The target is the PH domain of the PH and SEC7 domain-containing protein from Drosophila melanogaster.

Target sequence: VEYKKGYVMRKCCYDSSFKKTPFGKRSWKMFYCTLRDLVLYLHKDEHGFRKSQMSDNLHNAIRIHHALATKANDYTKKQHVFRLQTADQAEYLFQTSDSKELQSWVETINYVCA

Starting binder sequence: QRRRFSERTREVLREIMREFRMMYLFAKQNGGDGEELEELRQMLNLARLILADDDEDAAEAFQDYFRAFRRRRQ

Predicted complex (target, then binder):
Amino acid sequence: VEYKKGYVMRKCCYDSSFKKTPFGKRSWKMFYCTLRDLVLYLHKDEHGFRKSQMSDNLHNAIRIHHALATKANDYTKKQHVFRLQTADQAEYLFQTSDSKELQSWVETINYVCA
Amino acid sequence: QRRRFSERTREVLREIMREFRMMYLFAKQNGGDGEELEELRQMLNLARLILADDDEDAAEAFQDYFRAFRRRRQ
């Protein structure tokens, strides 16, 4: 079941096991993001999403089982950012295109992982 | 090096925004798919936010993405 999709910018803050994301992987990057079942898929482009998730680089898939999405009001460098904290302690920041998308992503993610 | 936009970077982002705006208007005028229209709007808004945030790393990532997107549209 696909719950939501759209374009986001994402920054990795901590990988699983609460280790800081390596230097070259902490920058903001753009993805086409889809939430399906209990997995948040991050695609490099819309084409890769439509053809196959297996033909891209290593997939950035985030399991959201027992995860929590919260508006990142403490992050002042960008507007429309939410924080995703996963059960295995990974942490990501996502920037959405507007406040409506921000609210929708936060609500949908938390609905799905409830 | 960090946190500063070059004049070239601003010009490139404005050109990209102009191109997305034209694609959006063309699709809207020609009865484009509502999903496509929303996705173009999202990309335009993200570009606008990047320009306002003056975030060099985000700008570079967006330009790379747009370059790939443009190749596929051909």

Every structure and binding outcome here is a computed prediction, with no experimental measurement behind it.

The binder's Leu49, in its second helix, rests against the target's His80, Gln95 and Ser97. If we introduce L49K, should we expect the binder to improve?

Result: No, expect a steep decline. The variant has no reliable modelled position on the target. Lysine probably pays heavily for bringing a charge into a spot that leucine fills with hydrocarbon. The starting design remains the baseline.

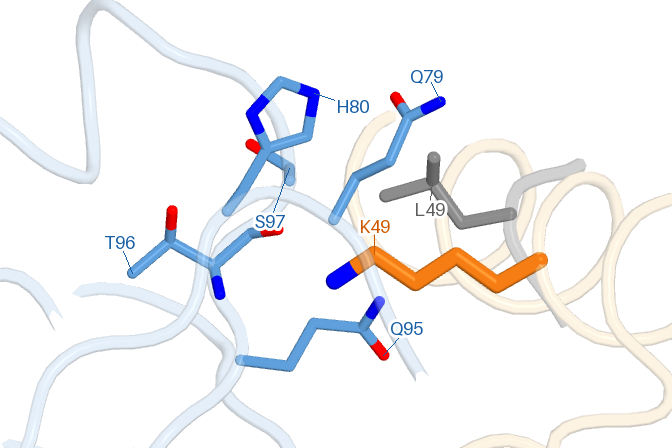
L49K laid onto the earlier design's pose near the target's His80, Gln95 and Ser97, with the old side chain gray, the new one orange and target residues blue. These views use one predicted model apiece and draw its polar contacts as dashes; some don't hold up in repeat predictions, and the text doesn't count them.

Further along that helix, the binder's Asp53 forms a salt bridge with the target's Lys78. Does D53E compromise recognition of the target?

Result: No, predicted recognition improves. Glu53 keeps the bridge and adds a hydrogen bond to the target's Gln95, which the binder's Leu46 now also touches. One extra methylene seems to let the same charge reach both partners. D53E joins the baseline.

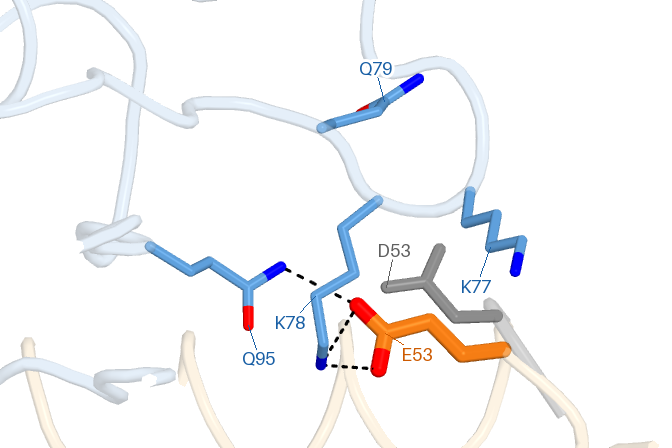
D53E with the target's Lys78 and Gln95.

The binder's Glu39, also in the second helix, lies against the target's Tyr7 and hydrogen-bonds to Tyr32, though it sits near the like-charged Glu46. With E39V, does the binder become less sticky?

Result: Yes, it is predicted to be less sticky. Valine still meets Tyr7 but cannot make the hydrogen bond, and the binder's Leu46 loses touch with the target's Gln95. The bond to Tyr32 apparently outweighs any repulsion from Glu46, and Glu39 stays.

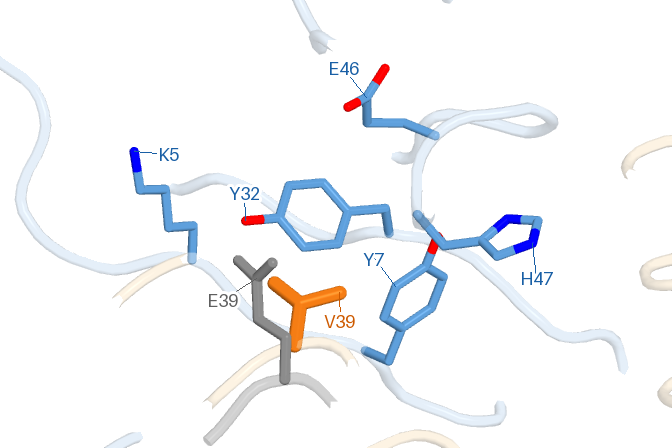
E39V with the target's Tyr7, Tyr32 and Glu46.

In the current baseline, the binder's Leu49 contacts the target's His80 and Ser97. With L49G, is binding tightened or loosened?

Result: Greatly loosened, by the look of the prediction, which yields no dependable complex. Glycine removes the side chain and tends to destabilize helices. Taken with the lysine variant, this suggests that the position needs nonpolar bulk, so leucine is kept.

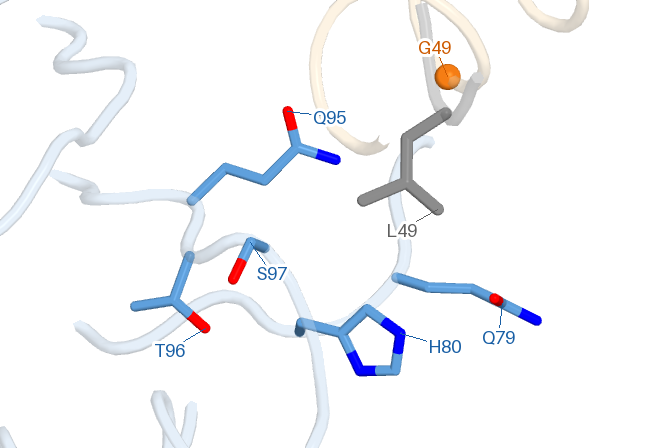
L49G with the target's His80, Gln95 and Ser97.

The binder's Glu38, in the second helix, sits near the target's like-charged Glu101, while Ala58, in the third, grazes the target's Met9, Trp28 and Lys78. Can E38P with A58G be regarded as beneficial?

Result: No, the pair is predicted to be detrimental and is dropped. Pro38 makes no lasting contact and Gly58 only brushes Met9. Other contacts shift, including a new salt bridge from the binder's Asp55 to the target's Lys78. Both proline and glycine can weaken a helix, so either could be responsible.

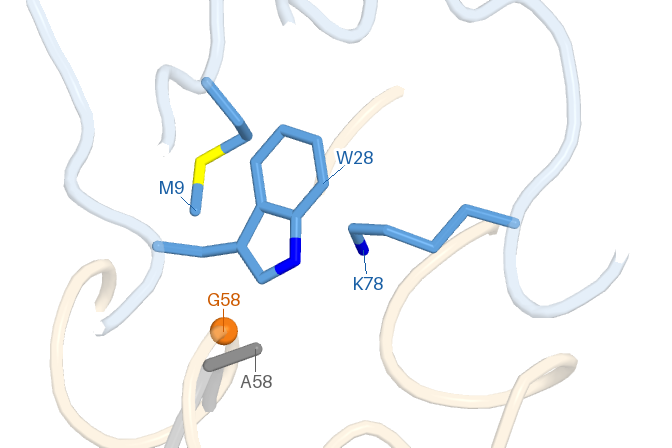
A58G with the target's Met9, Trp28 and Lys78.

The binder's Glu39 hydrogen-bonds to the target's Tyr32, and its Glu53 engages the target's Lys78 and Gln95. What is the expected binding outcome of E39F with E53R?

Result: Probably much diminished binding, with no trustworthy docked arrangement. Phenylalanine gives up the hydrogen bond, and arginine puts a positive charge beside Lys78. Either might do the damage, and neither is kept.

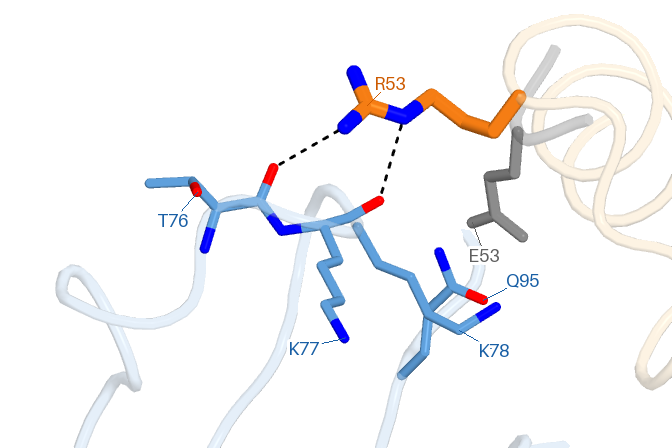
E53R with the target's Lys77, Lys78 and Gln95.

The binder's Ala58 makes only glancing contact with the target's Met9, Trp28 and Lys78. If we introduce A58Q, should we expect an improvement?

Result: No, expect a decline. Gln58 presses against all three and hydrogen-bonds to the target's Lys78 and Gln95, but the binder's Leu46 loses the target's Gln95, and its Ile50 loses Met9. The longer side chain may gain its contacts at the expense of the second helix's fit. Alanine stays.

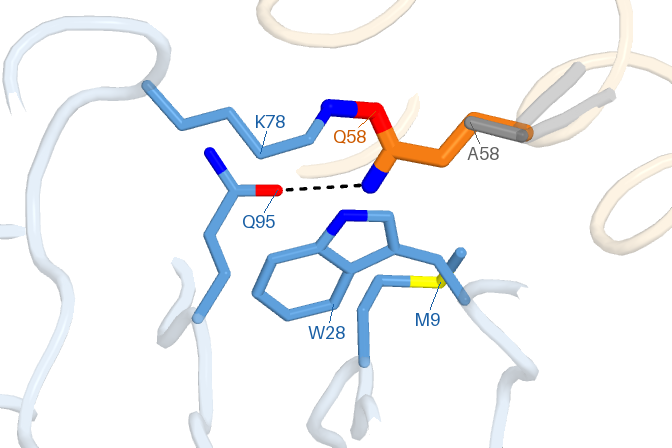
A58Q with the target's Met9, Trp28, Lys78 and Gln95.

In the second helix, the binder's Gln42 hydrogen-bonds to the backbone of the target's Tyr7 and touches Ser97. Does Q42T compromise recognition?

Result: Yes, predicted recognition is compromised. Threonine keeps Ser97 but seems too short to reach the backbone. The binder's Leu46 also loses the target's Tyr7 and Gln95, and new contacts around the target's Lys78 and Gln79 apparently fail to compensate. The baseline keeps Gln42.

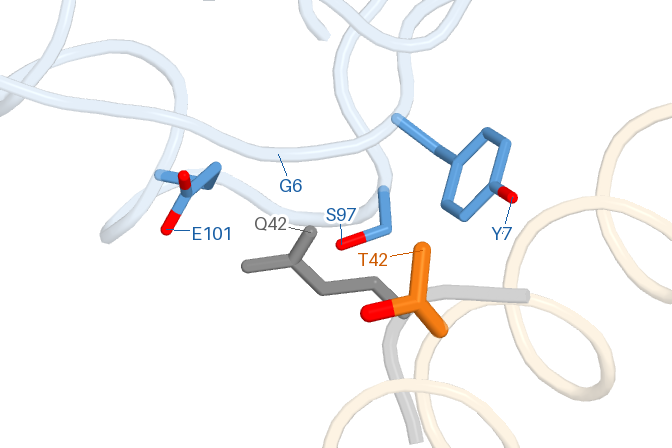
Q42T with the target's Tyr7 and Ser97.

The binder's Glu39 meets the target's Tyr7 and Tyr32, while Ala61, in the third helix, skims the target's Trp28 and Lys29. With E39W and A61L, does the binder become less sticky?

Result: Yes, far less sticky in the prediction, and no convincing complex emerges. Tryptophan, like valine and phenylalanine, lacks the carboxylate that bonds to Tyr32, while leucine may crowd position 61. Their effects cannot be separated, and both are discarded.

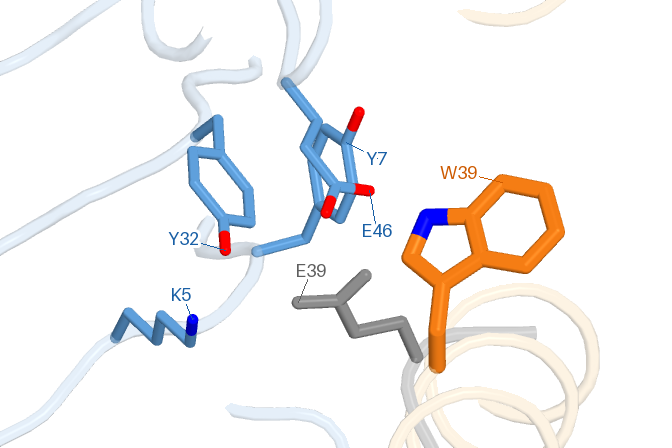
E39W with the target's Tyr7, Tyr32 and Glu46.

On the third helix, the binder's Tyr65 lies against the target's Tyr7, Met30, Lys44 and Asp45, and its Arg72 touches the target's His47. With Y65F and R72Q, is binding tightened or loosened?

Result: Tightened, by the look of the model. Phe65 keeps those neighbours and adds the target's Phe31, while Gln72 retains His47 and hydrogen-bonds to Asp45. The ring appears to suffice without its hydroxyl, and glutamine may fit its polar surroundings better, though neither change can take sole credit. Both enter the baseline.

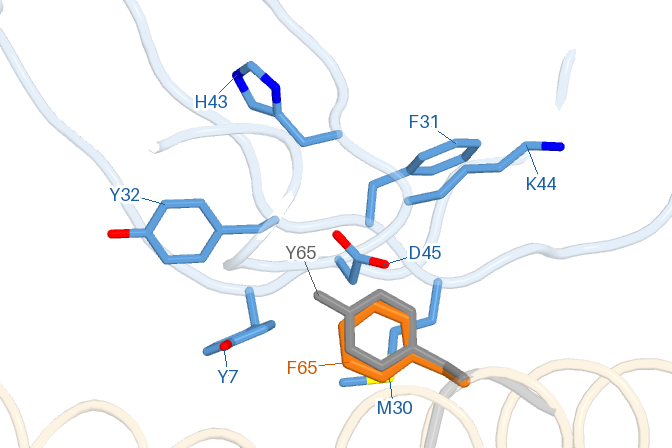
Y65F with the target's Tyr7, Met30, Phe31, Lys44 and Asp45.

The binder's Ala61 lightly touches the target's Trp28 and Lys29, and a helical turn away Phe65 covers the patch around the target's Tyr7 and Met30. Can A61W with F65L be regarded as beneficial?

Result: No, the prediction is strongly detrimental, leaving the binder without a settled position. Tryptophan may be too large, and leucine lacks the broad face of a ring. Both enlargements of Ala61 have come with another change, so crowding there remains a guess. The baseline stands.

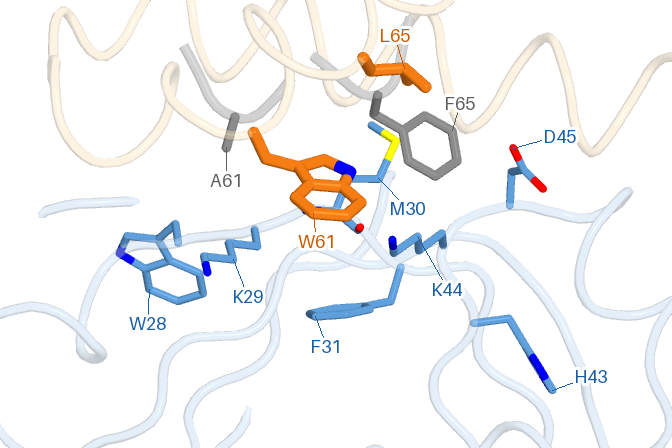
A61W and F65L with the target's Trp28, Lys29, Met30 and Lys44.

The binder's Glu7 sits in a loop with no lasting target contact, and its Met43, in the second helix, touches the target's Tyr7. What is the expected binding outcome of E7P with M43V?

Result: Probably much improved binding. Val43 contacts the target's Tyr7 and Met30, and the binder's Leu46 gains the target's Val8, although Phe65 loses the target's Phe31 and Lys44. Compact valine may let the helix settle more snugly. Pro7 stays off the interface but could help by stiffening its loop, so the credit is uncertain. Both are carried forward.

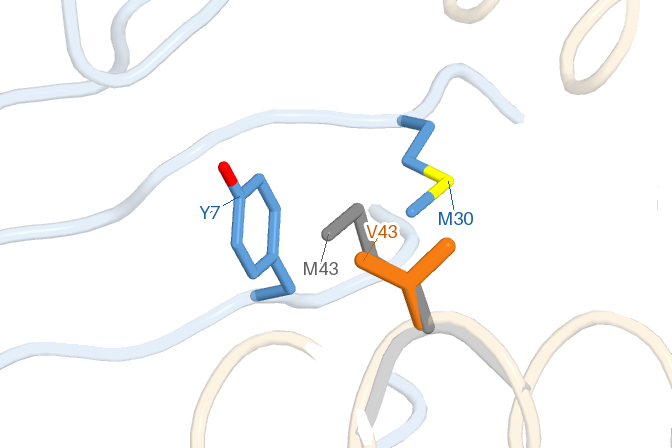
M43V with the target's Tyr7 and Met30.

Midway along the second helix, the binder's Asn45 touches the target's Ser97, and its Leu46 nestles among the target's Tyr7, Val8, Gln95 and Ser97. If we introduce N45K and L46N, should we expect an improvement?

Result: No, expect a large decline, with no credible bound arrangement. A polar amide in place of a central leucine is the likelier cause, though the new lysine may contribute. Neither is adopted.

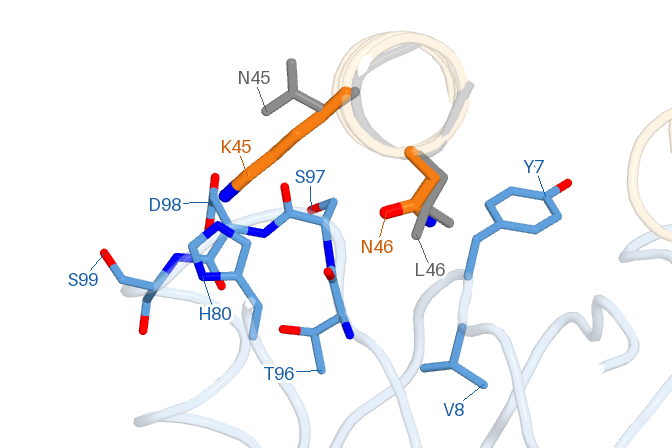
N45K and L46N laid onto the earlier design's pose near the target's Tyr7, Val8 and Ser97.

One turn on, the binder's Ile50 leans on the target's Met9. Does I50V compromise recognition?

Result: No, predicted recognition is essentially unaffected. The shorter valine loses steady contact with Met9, while the binder's Glu39 gains a salt bridge to the target's Arg50 and its Leu49 reaches the target's Gln95. The Met9 contact may be minor, or these gains may offset it. The baseline keeps isoleucine.

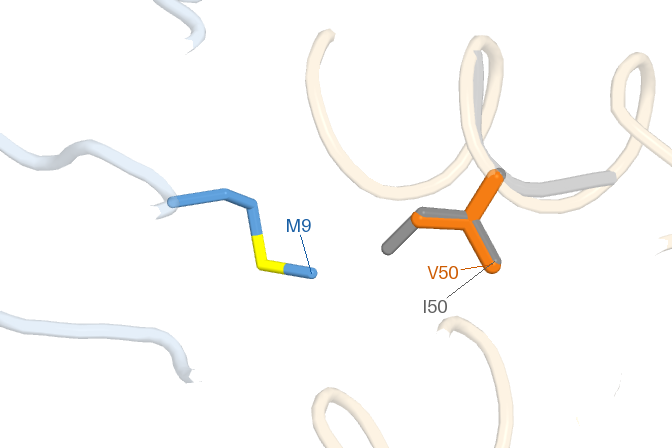
I50V with the target's Met9.

Early in the second helix, the binder's Glu35 forms a salt bridge with the target's Lys5, while its Leu46 sits against the target's Tyr7, Val8, Gln95 and Ser97. With E35P and L46K, does the binder become less sticky?

Result: Yes, it is predicted to be far less sticky and cannot be placed reliably. Proline removes the bridge and may distort the helix, while lysine would bury a charge. This again suggests, without isolating it, that position 46 needs a nonpolar residue. Both changes are dropped.

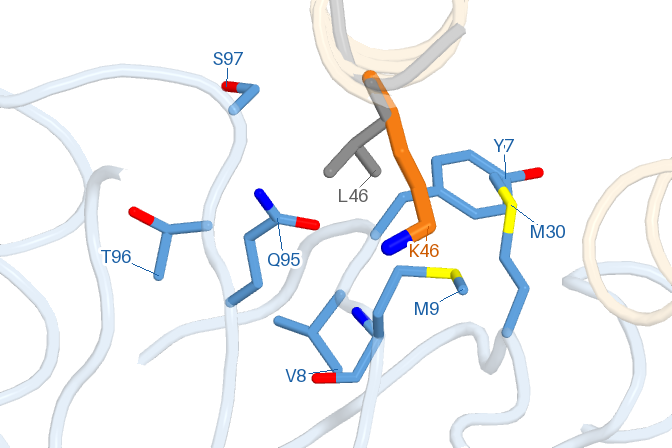
L46K laid onto the earlier design's pose near the target's Tyr7, Val8, Gln95 and Ser97.

The binder's Gln72 now rests against the target's Asp45 and His47. With Q72E, is binding tightened or loosened?

Result: Seemingly neither, in the prediction. Glu72 keeps His47 but loses Asp45, as might be expected of two negative charges. That contact appears to matter little at this end of the helix, and glutamine stays.

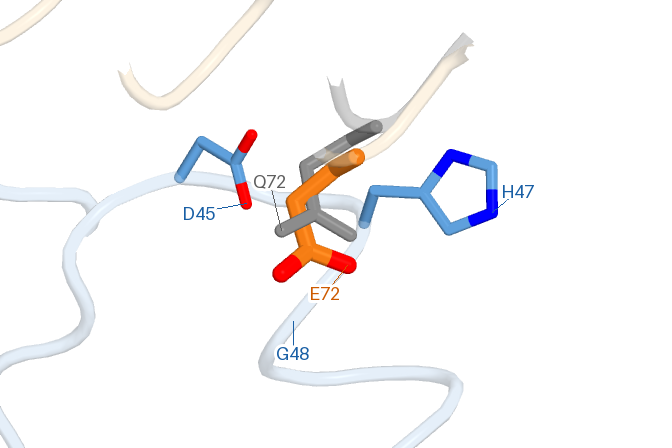
Q72E with the target's Asp45 and His47.

The best design overall carries E7P, M43V, D53E, Y65F and R72Q. It is predicted to bind far better than the starting design, with a confidently modelled interface.

Final binder sequence: QRRRFSPRTREVLREIMREFRMMYLFAKQNGGDGEELEELRQVLNLARLILAEDDEDAAEAFQDFFRAFRRQRQ

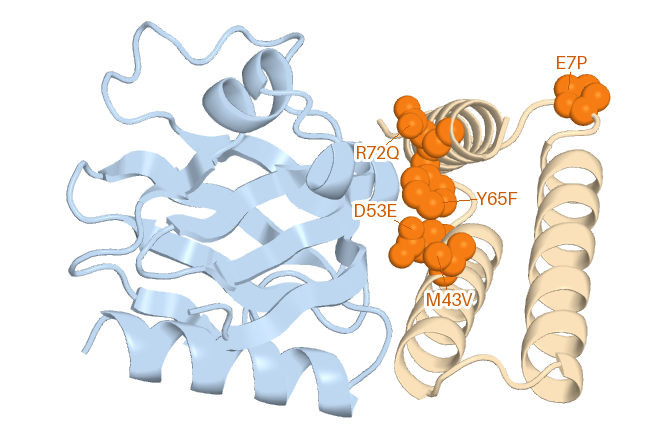
The whole final complex, with the target pale blue, the binder pale orange and side chains that differ from the start shown as orange spheres.

The predictions favor a binder whose second helix presents a nonpolar centre to this target. That means Leu46 against the target's Tyr7, Val8, Gln95 and Ser97, and Leu49 against His80 and Ser97. The best design also covers the target's Tyr7 and Met30 with a compact Val43 and an aromatic Phe65, backed by Phe62 on Met30, although neither new residue was tested alone.

Around that centre, the predictions favor polar side chains with enough reach: binder Gln42 for the backbone of the target's Tyr7, Glu39 for Tyr32, and Glu53 for both Lys78 and Gln95. The binder's Glu35 pairs with the target's Lys5. Binder positions 50 and 72 tolerate the conservative changes tried, and alanine remains the safest choice at 58 and 61.

They disfavor lysine or glycine at binder position 49, a hydrophobic residue at 39 and a shorter side chain at 42. On the weaker evidence of paired changes, avoid polar or charged residues at 46, a positive charge facing the target's Lys78, and proline within the second helix.